Interviewer: Which surface of the target does the binder cover?

Designer: A largely helical patch, with neighboring loops and a bit of strand, on a DUF3291 domain-containing protein from Gammaproteobacteria. All complexes here are modeled, and all binding outcomes are predictions rather than measurements.

Interviewer: The target sequence is: MARYELAQSNLARMRGPIDSNVMAGFVAKLEPLNALADQSPGFVWRYQTDAGDATEVRVFNDELILFNMSVWDSLSALEDYVYRSQHVEALQQRASWFERWPKASLVLWWVEAGHQPSVEEAKERFESLWARGPSAGAFSFSRRYPPPDAVAAEAQESR

The starting minibinder is: EPFSARIDLRTKAKDAKELAEEVASEFLPGATDVEISYYDDDPDFPFAILKYKKGGKSFILNAFMAKDDDDDDDDDDKERDLTMYIEEEDDQ

Modelled complex:
């Protein structure tokens, strides 16, 4: 049984309010994509309000910033979900819905199995990534870090 | 059950356009109705999408490569991870 699970969070700045015409295509994809994630191998948990998604959450004082967060049993499990055609269709259209983000818009970090990270925890991980770049506590798809128990085992063998 | 597969390879492609061209030339000989799109708008997540028909069936191939933080694009011998995900589409 794995001691660690992968947390993922992303931010996106909408081109208009979530109930606007410009966001309608994105809103239409929310429930299908959340259902796809829920059914994906290795899915553990996603942050949601009573509405069934995270679109009501405001991490920063900007009404146009959307927040999303999920936990997966491995990086490979998250990648398999991201690469699915239904999710990729949303990626194709994201420029029509969201502004270019001047900072990293996605952060990854390891949590102990069964831990459900808070919105404040995700905010701290974004701030770490923005201030100091990728690290074992806050990283990206392009700069990956292994779970802490693999790092500890590797350090014992090397030293 | 609709066909799906994941293929992990290495690529020397420097951007999503080169990735799309490489994937099309290597994996789609004999395919028809080929539609190719590529996206470089997120520097951490460049990708290409190739839709095609083969054997009377429609497919979508999503190709992703990892970019390094150091942005070492002038290294012609540099290889990056390529993940391809192929799915059979529902009948059109």

The first round changes binder arginine 6 to histidine and glutamate 87 to arginine, in strands one and five. What happens?

Designer: The variant ranks lower. Neither it nor the starting design docks convincingly, so contacts cannot explain why. The start remains the incumbent, our best design so far.

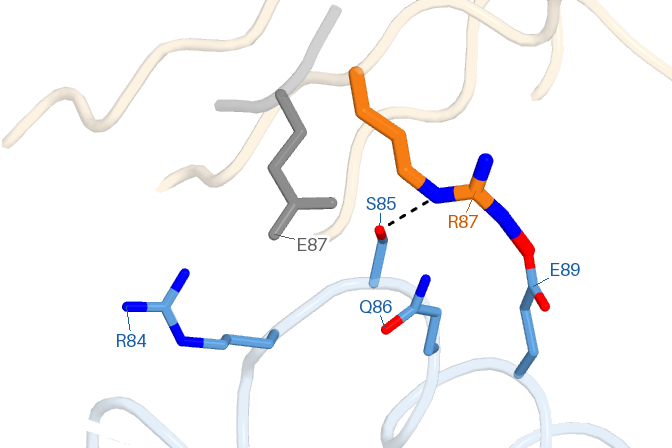
Glutamate 87 to arginine, with the old side chain gray, the new one orange, and target Arg84, Ser85, Gln86 and Glu89 blue. The close-ups each come from a single predicted structure, whose polar contacts are dashed; only those that persist from model to model count as bonds in the text.

Interviewer: What about phenylalanine 64 to proline in strand four, with aspartate 68 to leucine in a loop?

Designer: Predicted affinity increases, and both carry forward. A credible pose appears, with Pro64 against target Tyr83 and Leu68 making no lasting contact. The smaller ring may let the sheet approach, though neither substitution is tested alone.

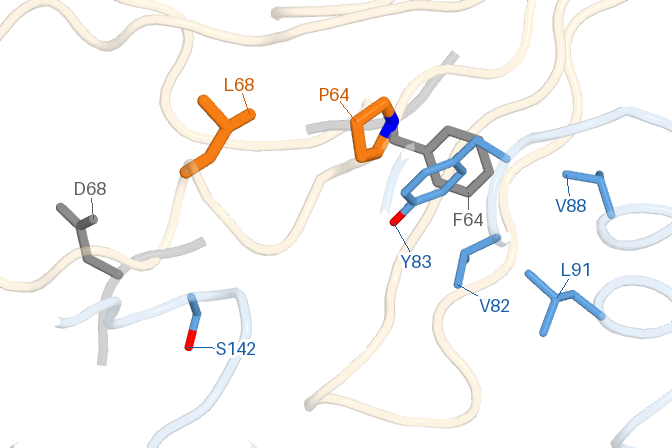
Phenylalanine 64 to proline and aspartate 68 to leucine, with target Tyr83, Val88 and Ser142.

Interviewer: And glutamate 1 to glycine at the tip, with arginine 6 to lysine?

Designer: This ranks higher and becomes the incumbent. Lys6 keeps arginine's salt bridge to target Asp80, and position 1 stays unengaged. Binder Pro2 now meets target Arg84, and binder Phe3 meets target Asp80 and Tyr83, suggesting a better seated terminal loop.

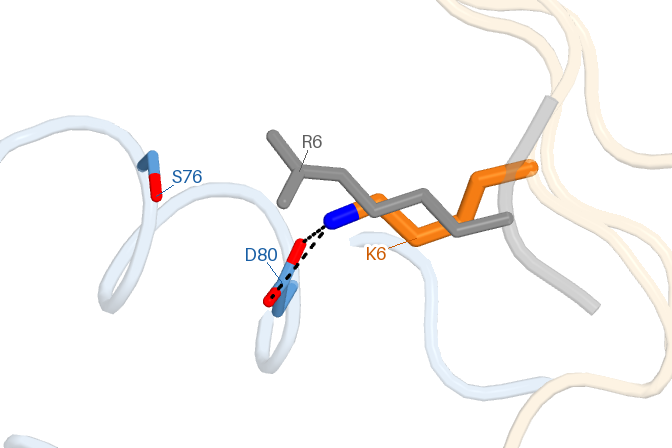
Arginine 6 to lysine, with target Ser76 and Asp80.

Interviewer: Next come phenylalanine 47 to tyrosine, asparagine 62 to aspartate and lysine 67 to aspartate.

Designer: A large predicted loss, with no reliable pose. In the incumbent, Phe47 on strand three lies against target Val88, Leu91, Gln92 and Arg94, while loop residue Lys67 sits by target Arg144. Asn62 on strand four hydrogen-bonds to the backbone of target Tyr83. Aspartate lacks that amide donor, which may outweigh any relief of charge repulsion at 67.

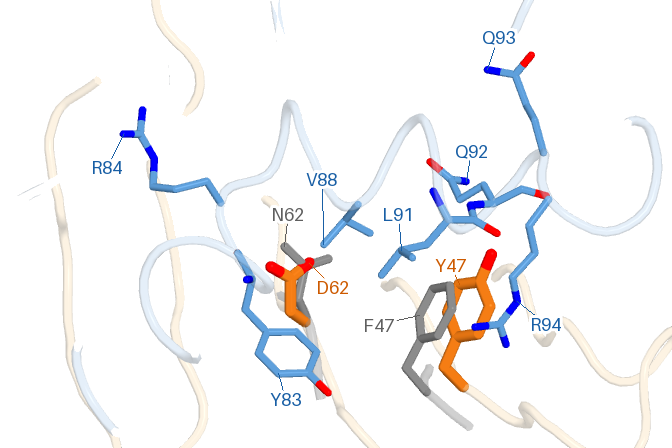
Phenylalanine 47 to tyrosine and asparagine 62 to aspartate, overlaid on the incumbent's pose, with target Tyr83, Val88 and Leu91.

Interviewer: How about proline 43 to aspartate, phenylalanine 47 to valine and methionine 84 to leucine?

Designer: A predicted gain, so all three stay. Binder positions 43 and 84 make no steady contact before or after. Val47 leaves phenylalanine's partners for target Tyr83. Binder Tyr39 shifts from target Gln92 to Leu91, binder Ser37 hydrogen-bonds to that glutamine, and binder Phe45 reaches target Leu106. Less bulk may let the neighbors settle.

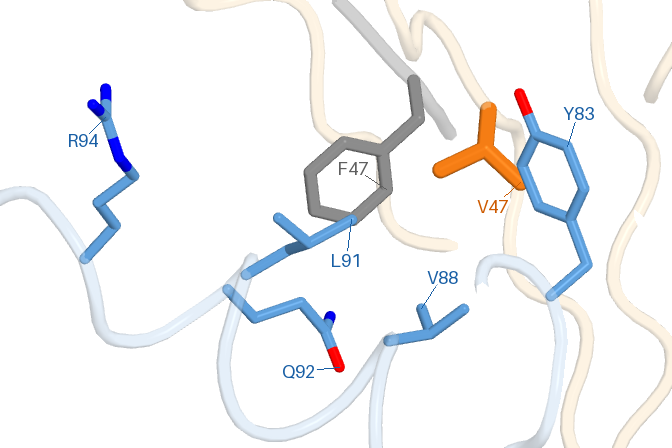
Phenylalanine 47 to valine, with target Tyr83, Val88, Leu91 and Gln92.

Interviewer: Within one loop, aspartate 42 to glutamine and phenylalanine 45 to proline?

Designer: The ranking is about level, and the incumbent stays. Phe45 nestles among target Val82, Leu91, Leu106 and Phe141, whereas proline only grazes target Tyr83 and Phe141. Gln42 newly brushes target Trp101. Added hydrogen bonds from binder Asp43 to target Ser105 may offset the lost packing.

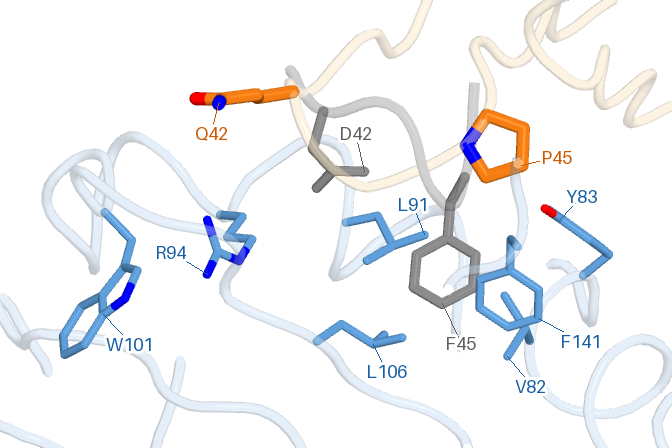
Phenylalanine 45 to proline and aspartate 42 to glutamine, with target Trp101, Leu106 and Phe141.

Interviewer: Tyrosine 39 to glutamine in strand two, with phenylalanine 45 to tyrosine?

Designer: Predicted affinity is essentially unchanged, and neither is kept. Gln39 still rests on target Leu91, while Tyr45 retains phenylalanine's partners and adds target His87. That preserved packing plausibly explains the tie.

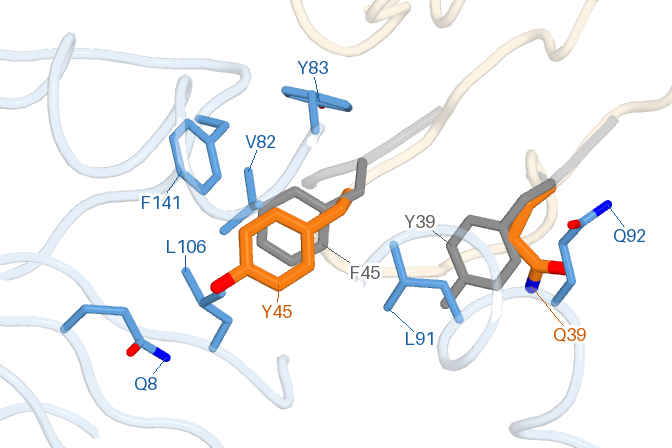
Phenylalanine 45 to tyrosine and tyrosine 39 to glutamine, with target Val82, Leu91 and Phe141.

Interviewer: What of tyrosine 39 to phenylalanine, with isoleucine 49 to glutamine in strand three?

Designer: That ranks lower. Phe39 moves from target Leu91 to Gln92, and position 49 trades packing against target Val88 and Gln92 for a hydrogen bond to the latter. Binder Ser37 and Asn62 lose their hydrogen bonds, so the new one seems poor compensation.

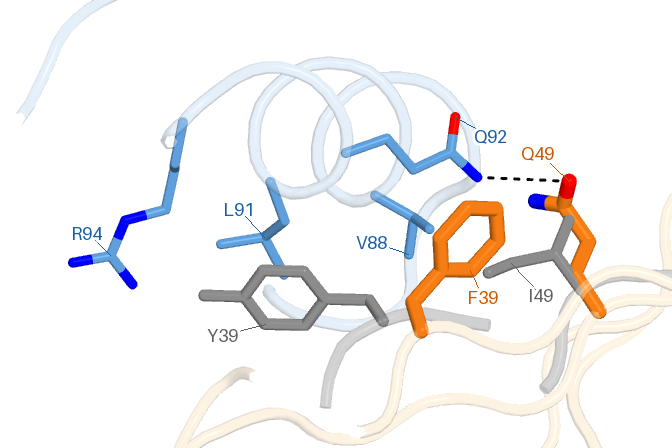
Tyrosine 39 to phenylalanine and isoleucine 49 to glutamine, with target Val88, Leu91 and Gln92.

Interviewer: Tyrosine 39 to glutamate and proline 64 to valine?

Designer: Predicted affinity decreases sharply, and the binder's placement becomes uncertain. A charge may suit target Leu91 poorly, or valine may not fit against target Tyr83 as proline does.

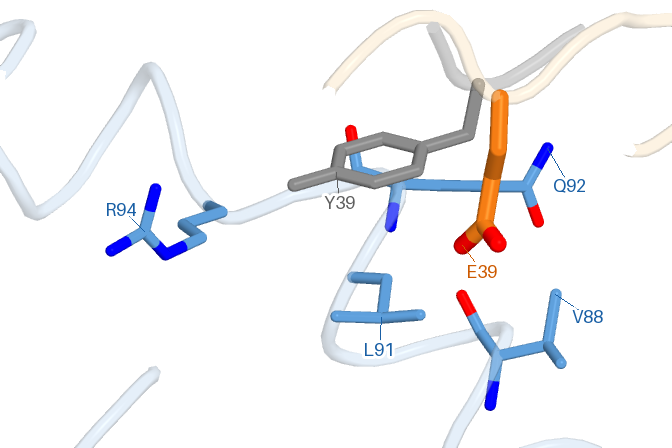
Tyrosine 39 to glutamate, overlaid on the incumbent's pose, with target Leu91, Gln92 and Arg94.

Interviewer: Lysine 6 to phenylalanine and leucine 68 to tyrosine?

Designer: The pair ranks far lower, without a dependable pose. Phenylalanine cannot form lysine's salt bridge to target Asp80, a plausible cost, though a bulky ring at the previously unengaged position 68 could also contribute.

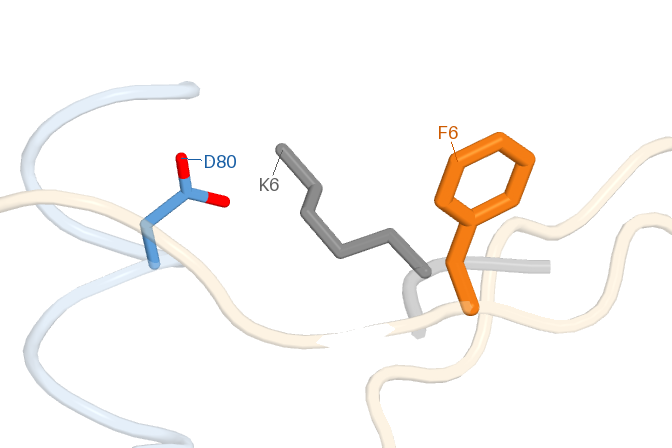
Lysine 6 to phenylalanine, overlaid on the incumbent's pose, with target Asp80.

Interviewer: This round combines lysine 6 to valine, tyrosine 39 to tryptophan and asparagine 62 to glutamine.

Designer: The predicted loss is large. Val6 loses target Asp80, and Trp39 loses target Leu91. Gln62 still touches target Val88 but drops the backbone hydrogen bond, perhaps because its amide reaches too far.

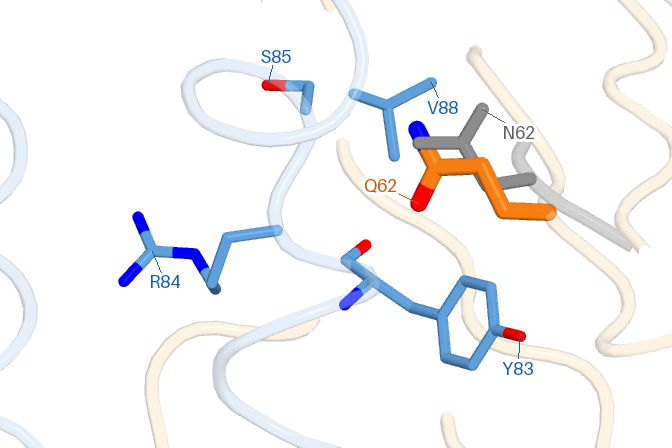
Asparagine 62 to glutamine, with target Tyr83 and Val88.

Interviewer: Tyrosine 39 to valine, with tyrosine 85 to asparagine in strand five?

Designer: It ranks far lower. Val39 keeps target Leu91 and adds Gln92, so suspicion falls on binder position 85. Tyrosine there hydrogen-bonds to target Asp80 and leans on both it and Tyr83, while the shorter asparagine hardly reaches the latter. The binder's terminal loop also loses contacts.

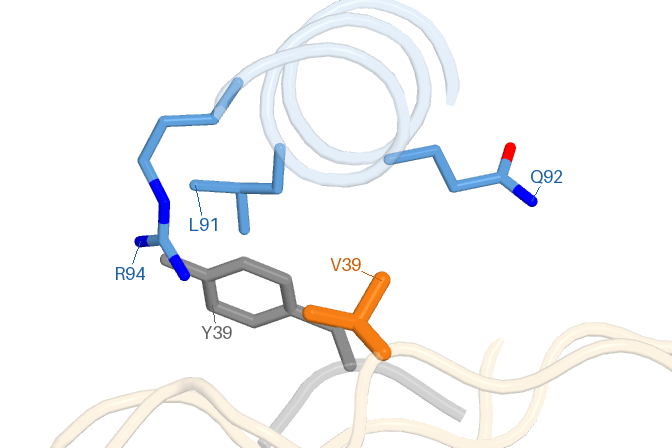
Tyrosine 39 to valine, with target Leu91, Gln92 and Arg94.

Interviewer: Phenylalanine 3 to leucine, together with phenylalanine 45 to proline?

Designer: Predicted affinity decreases. Phe3 covers target Asp80, Tyr83 and Arg84, but leucine only skims the arginine. Of its position's former partners, Pro45 keeps just target Phe141. Since that proline is tolerated in another pairing, the loss may come from Leu3 or from the absence of those compensating hydrogen bonds.

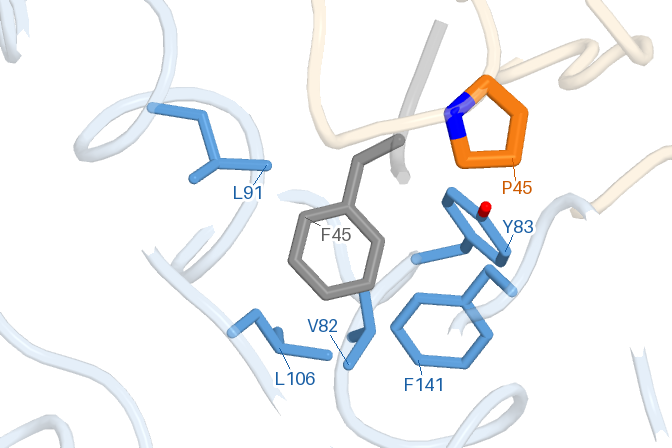
Phenylalanine 45 to proline, with target Val82, Leu91, Leu106 and Phe141.

Interviewer: Alanine 66 to leucine in a loop, and glutamate 87 to threonine?

Designer: A predicted loss. Leu66 presses on target Phe141 and Ser142, where alanine makes only glancing contact with the surface. But Thr87 gives up glutamate's salt bridge to target Arg84 and hydrogen bonds to target Ser85, and the terminal loop loosens. Those losses probably outweigh the added packing.

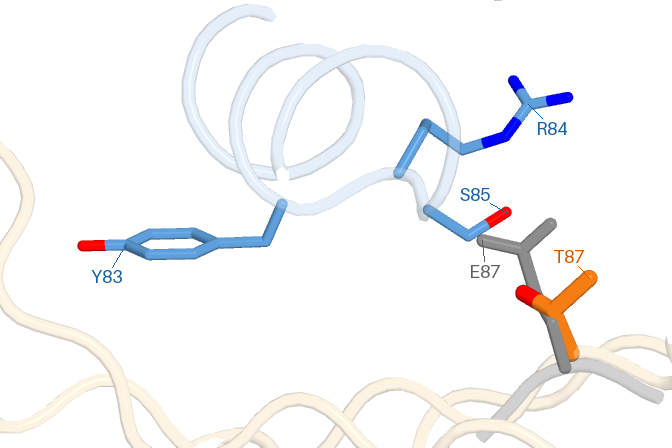
Glutamate 87 to threonine, with target Tyr83, Arg84 and Ser85.

Interviewer: Phenylalanine 3 to isoleucine, aspartate 44 to glutamate and valine 47 to lysine?

Designer: This ranks much lower. Glu44 replaces faint loop contacts with hydrogen bonds to target Ser105 and Leu106, but Ile3 disengages. Lys47 still meets target Tyr83, possibly at the cost of partly burying a charge.

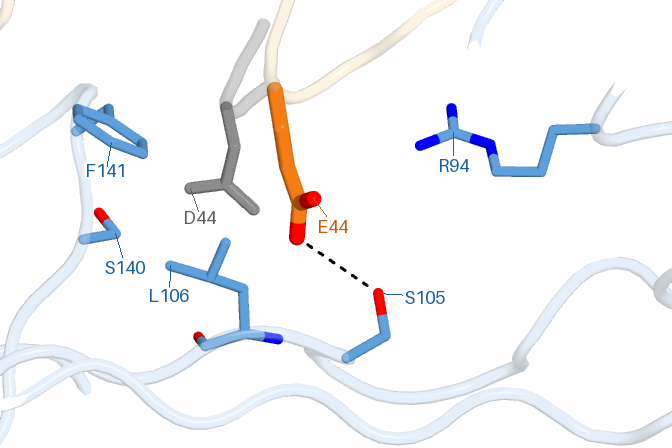
Aspartate 44 to glutamate, with target Ser105, Leu106 and Phe141.

Interviewer: Proline 2 to leucine and phenylalanine 45 to histidine?

Designer: Predicted affinity decreases greatly. Leu2 keeps target Arg84 and adds target Pro41, while His45 loses only target Leu106. A polar ring may suit that hydrophobic patch poorly, but the contacts do not explain so large a drop.

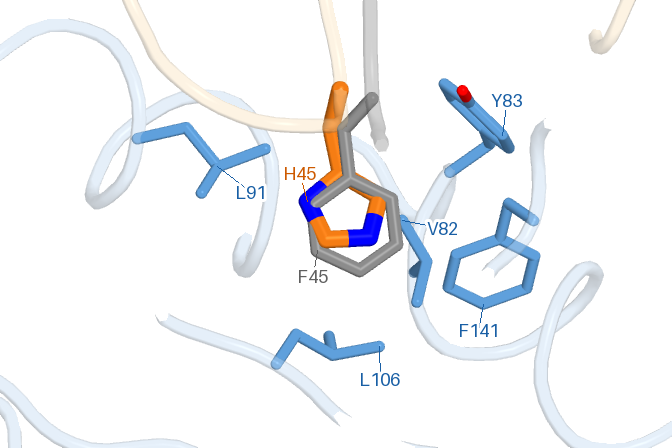
Phenylalanine 45 to histidine, with target Val82, Leu91, Leu106 and Phe141.

Interviewer: Which design comes out best overall?

Designer: The incumbent from round five, which ranks far higher than the start and has a confidently predicted interface. It carries Gly1, Lys6, Asp43, Val47, Pro64, Leu68 and Leu84.

Its sequence is: GPFSAKIDLRTKAKDAKELAEEVASEFLPGATDVEISYYDDDDDFPVAILKYKKGGKSFILNAPMAKLDDDDDDDDDKERDLTLYIEEEDDQ

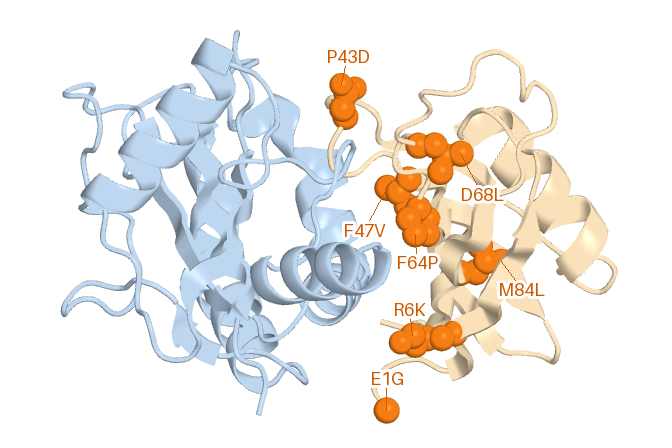
The final complex, with the target pale blue, the binder pale orange and side chains that differ from the start as orange spheres.

Interviewer: So what does this target want from a binder?

Designer: The predictions favor compact nonpolar residues, Val47 and Pro64, against target Tyr83, with Ile49 over target Val88. At binder position 45, phenylalanine or tyrosine fills the hydrophobic patch by target Leu106 and Phe141. At 39, tyrosine or glutamine covers target Leu91.

Around that core, they favor matched charges: Lys6 for target Asp80 and Glu87 for target Arg84. Binder Ser37, Asn62 and Tyr85 supply hydrogen bonds, while binder Pro2 and Phe3 cover the edge.

Because substitutions come in groups, each preference is an inference. Still, the predictions argue against putting charges at binder positions 39, 47 or 62, removing the rings at 3 or 85, or trading either salt bridge for hydrophobic bulk.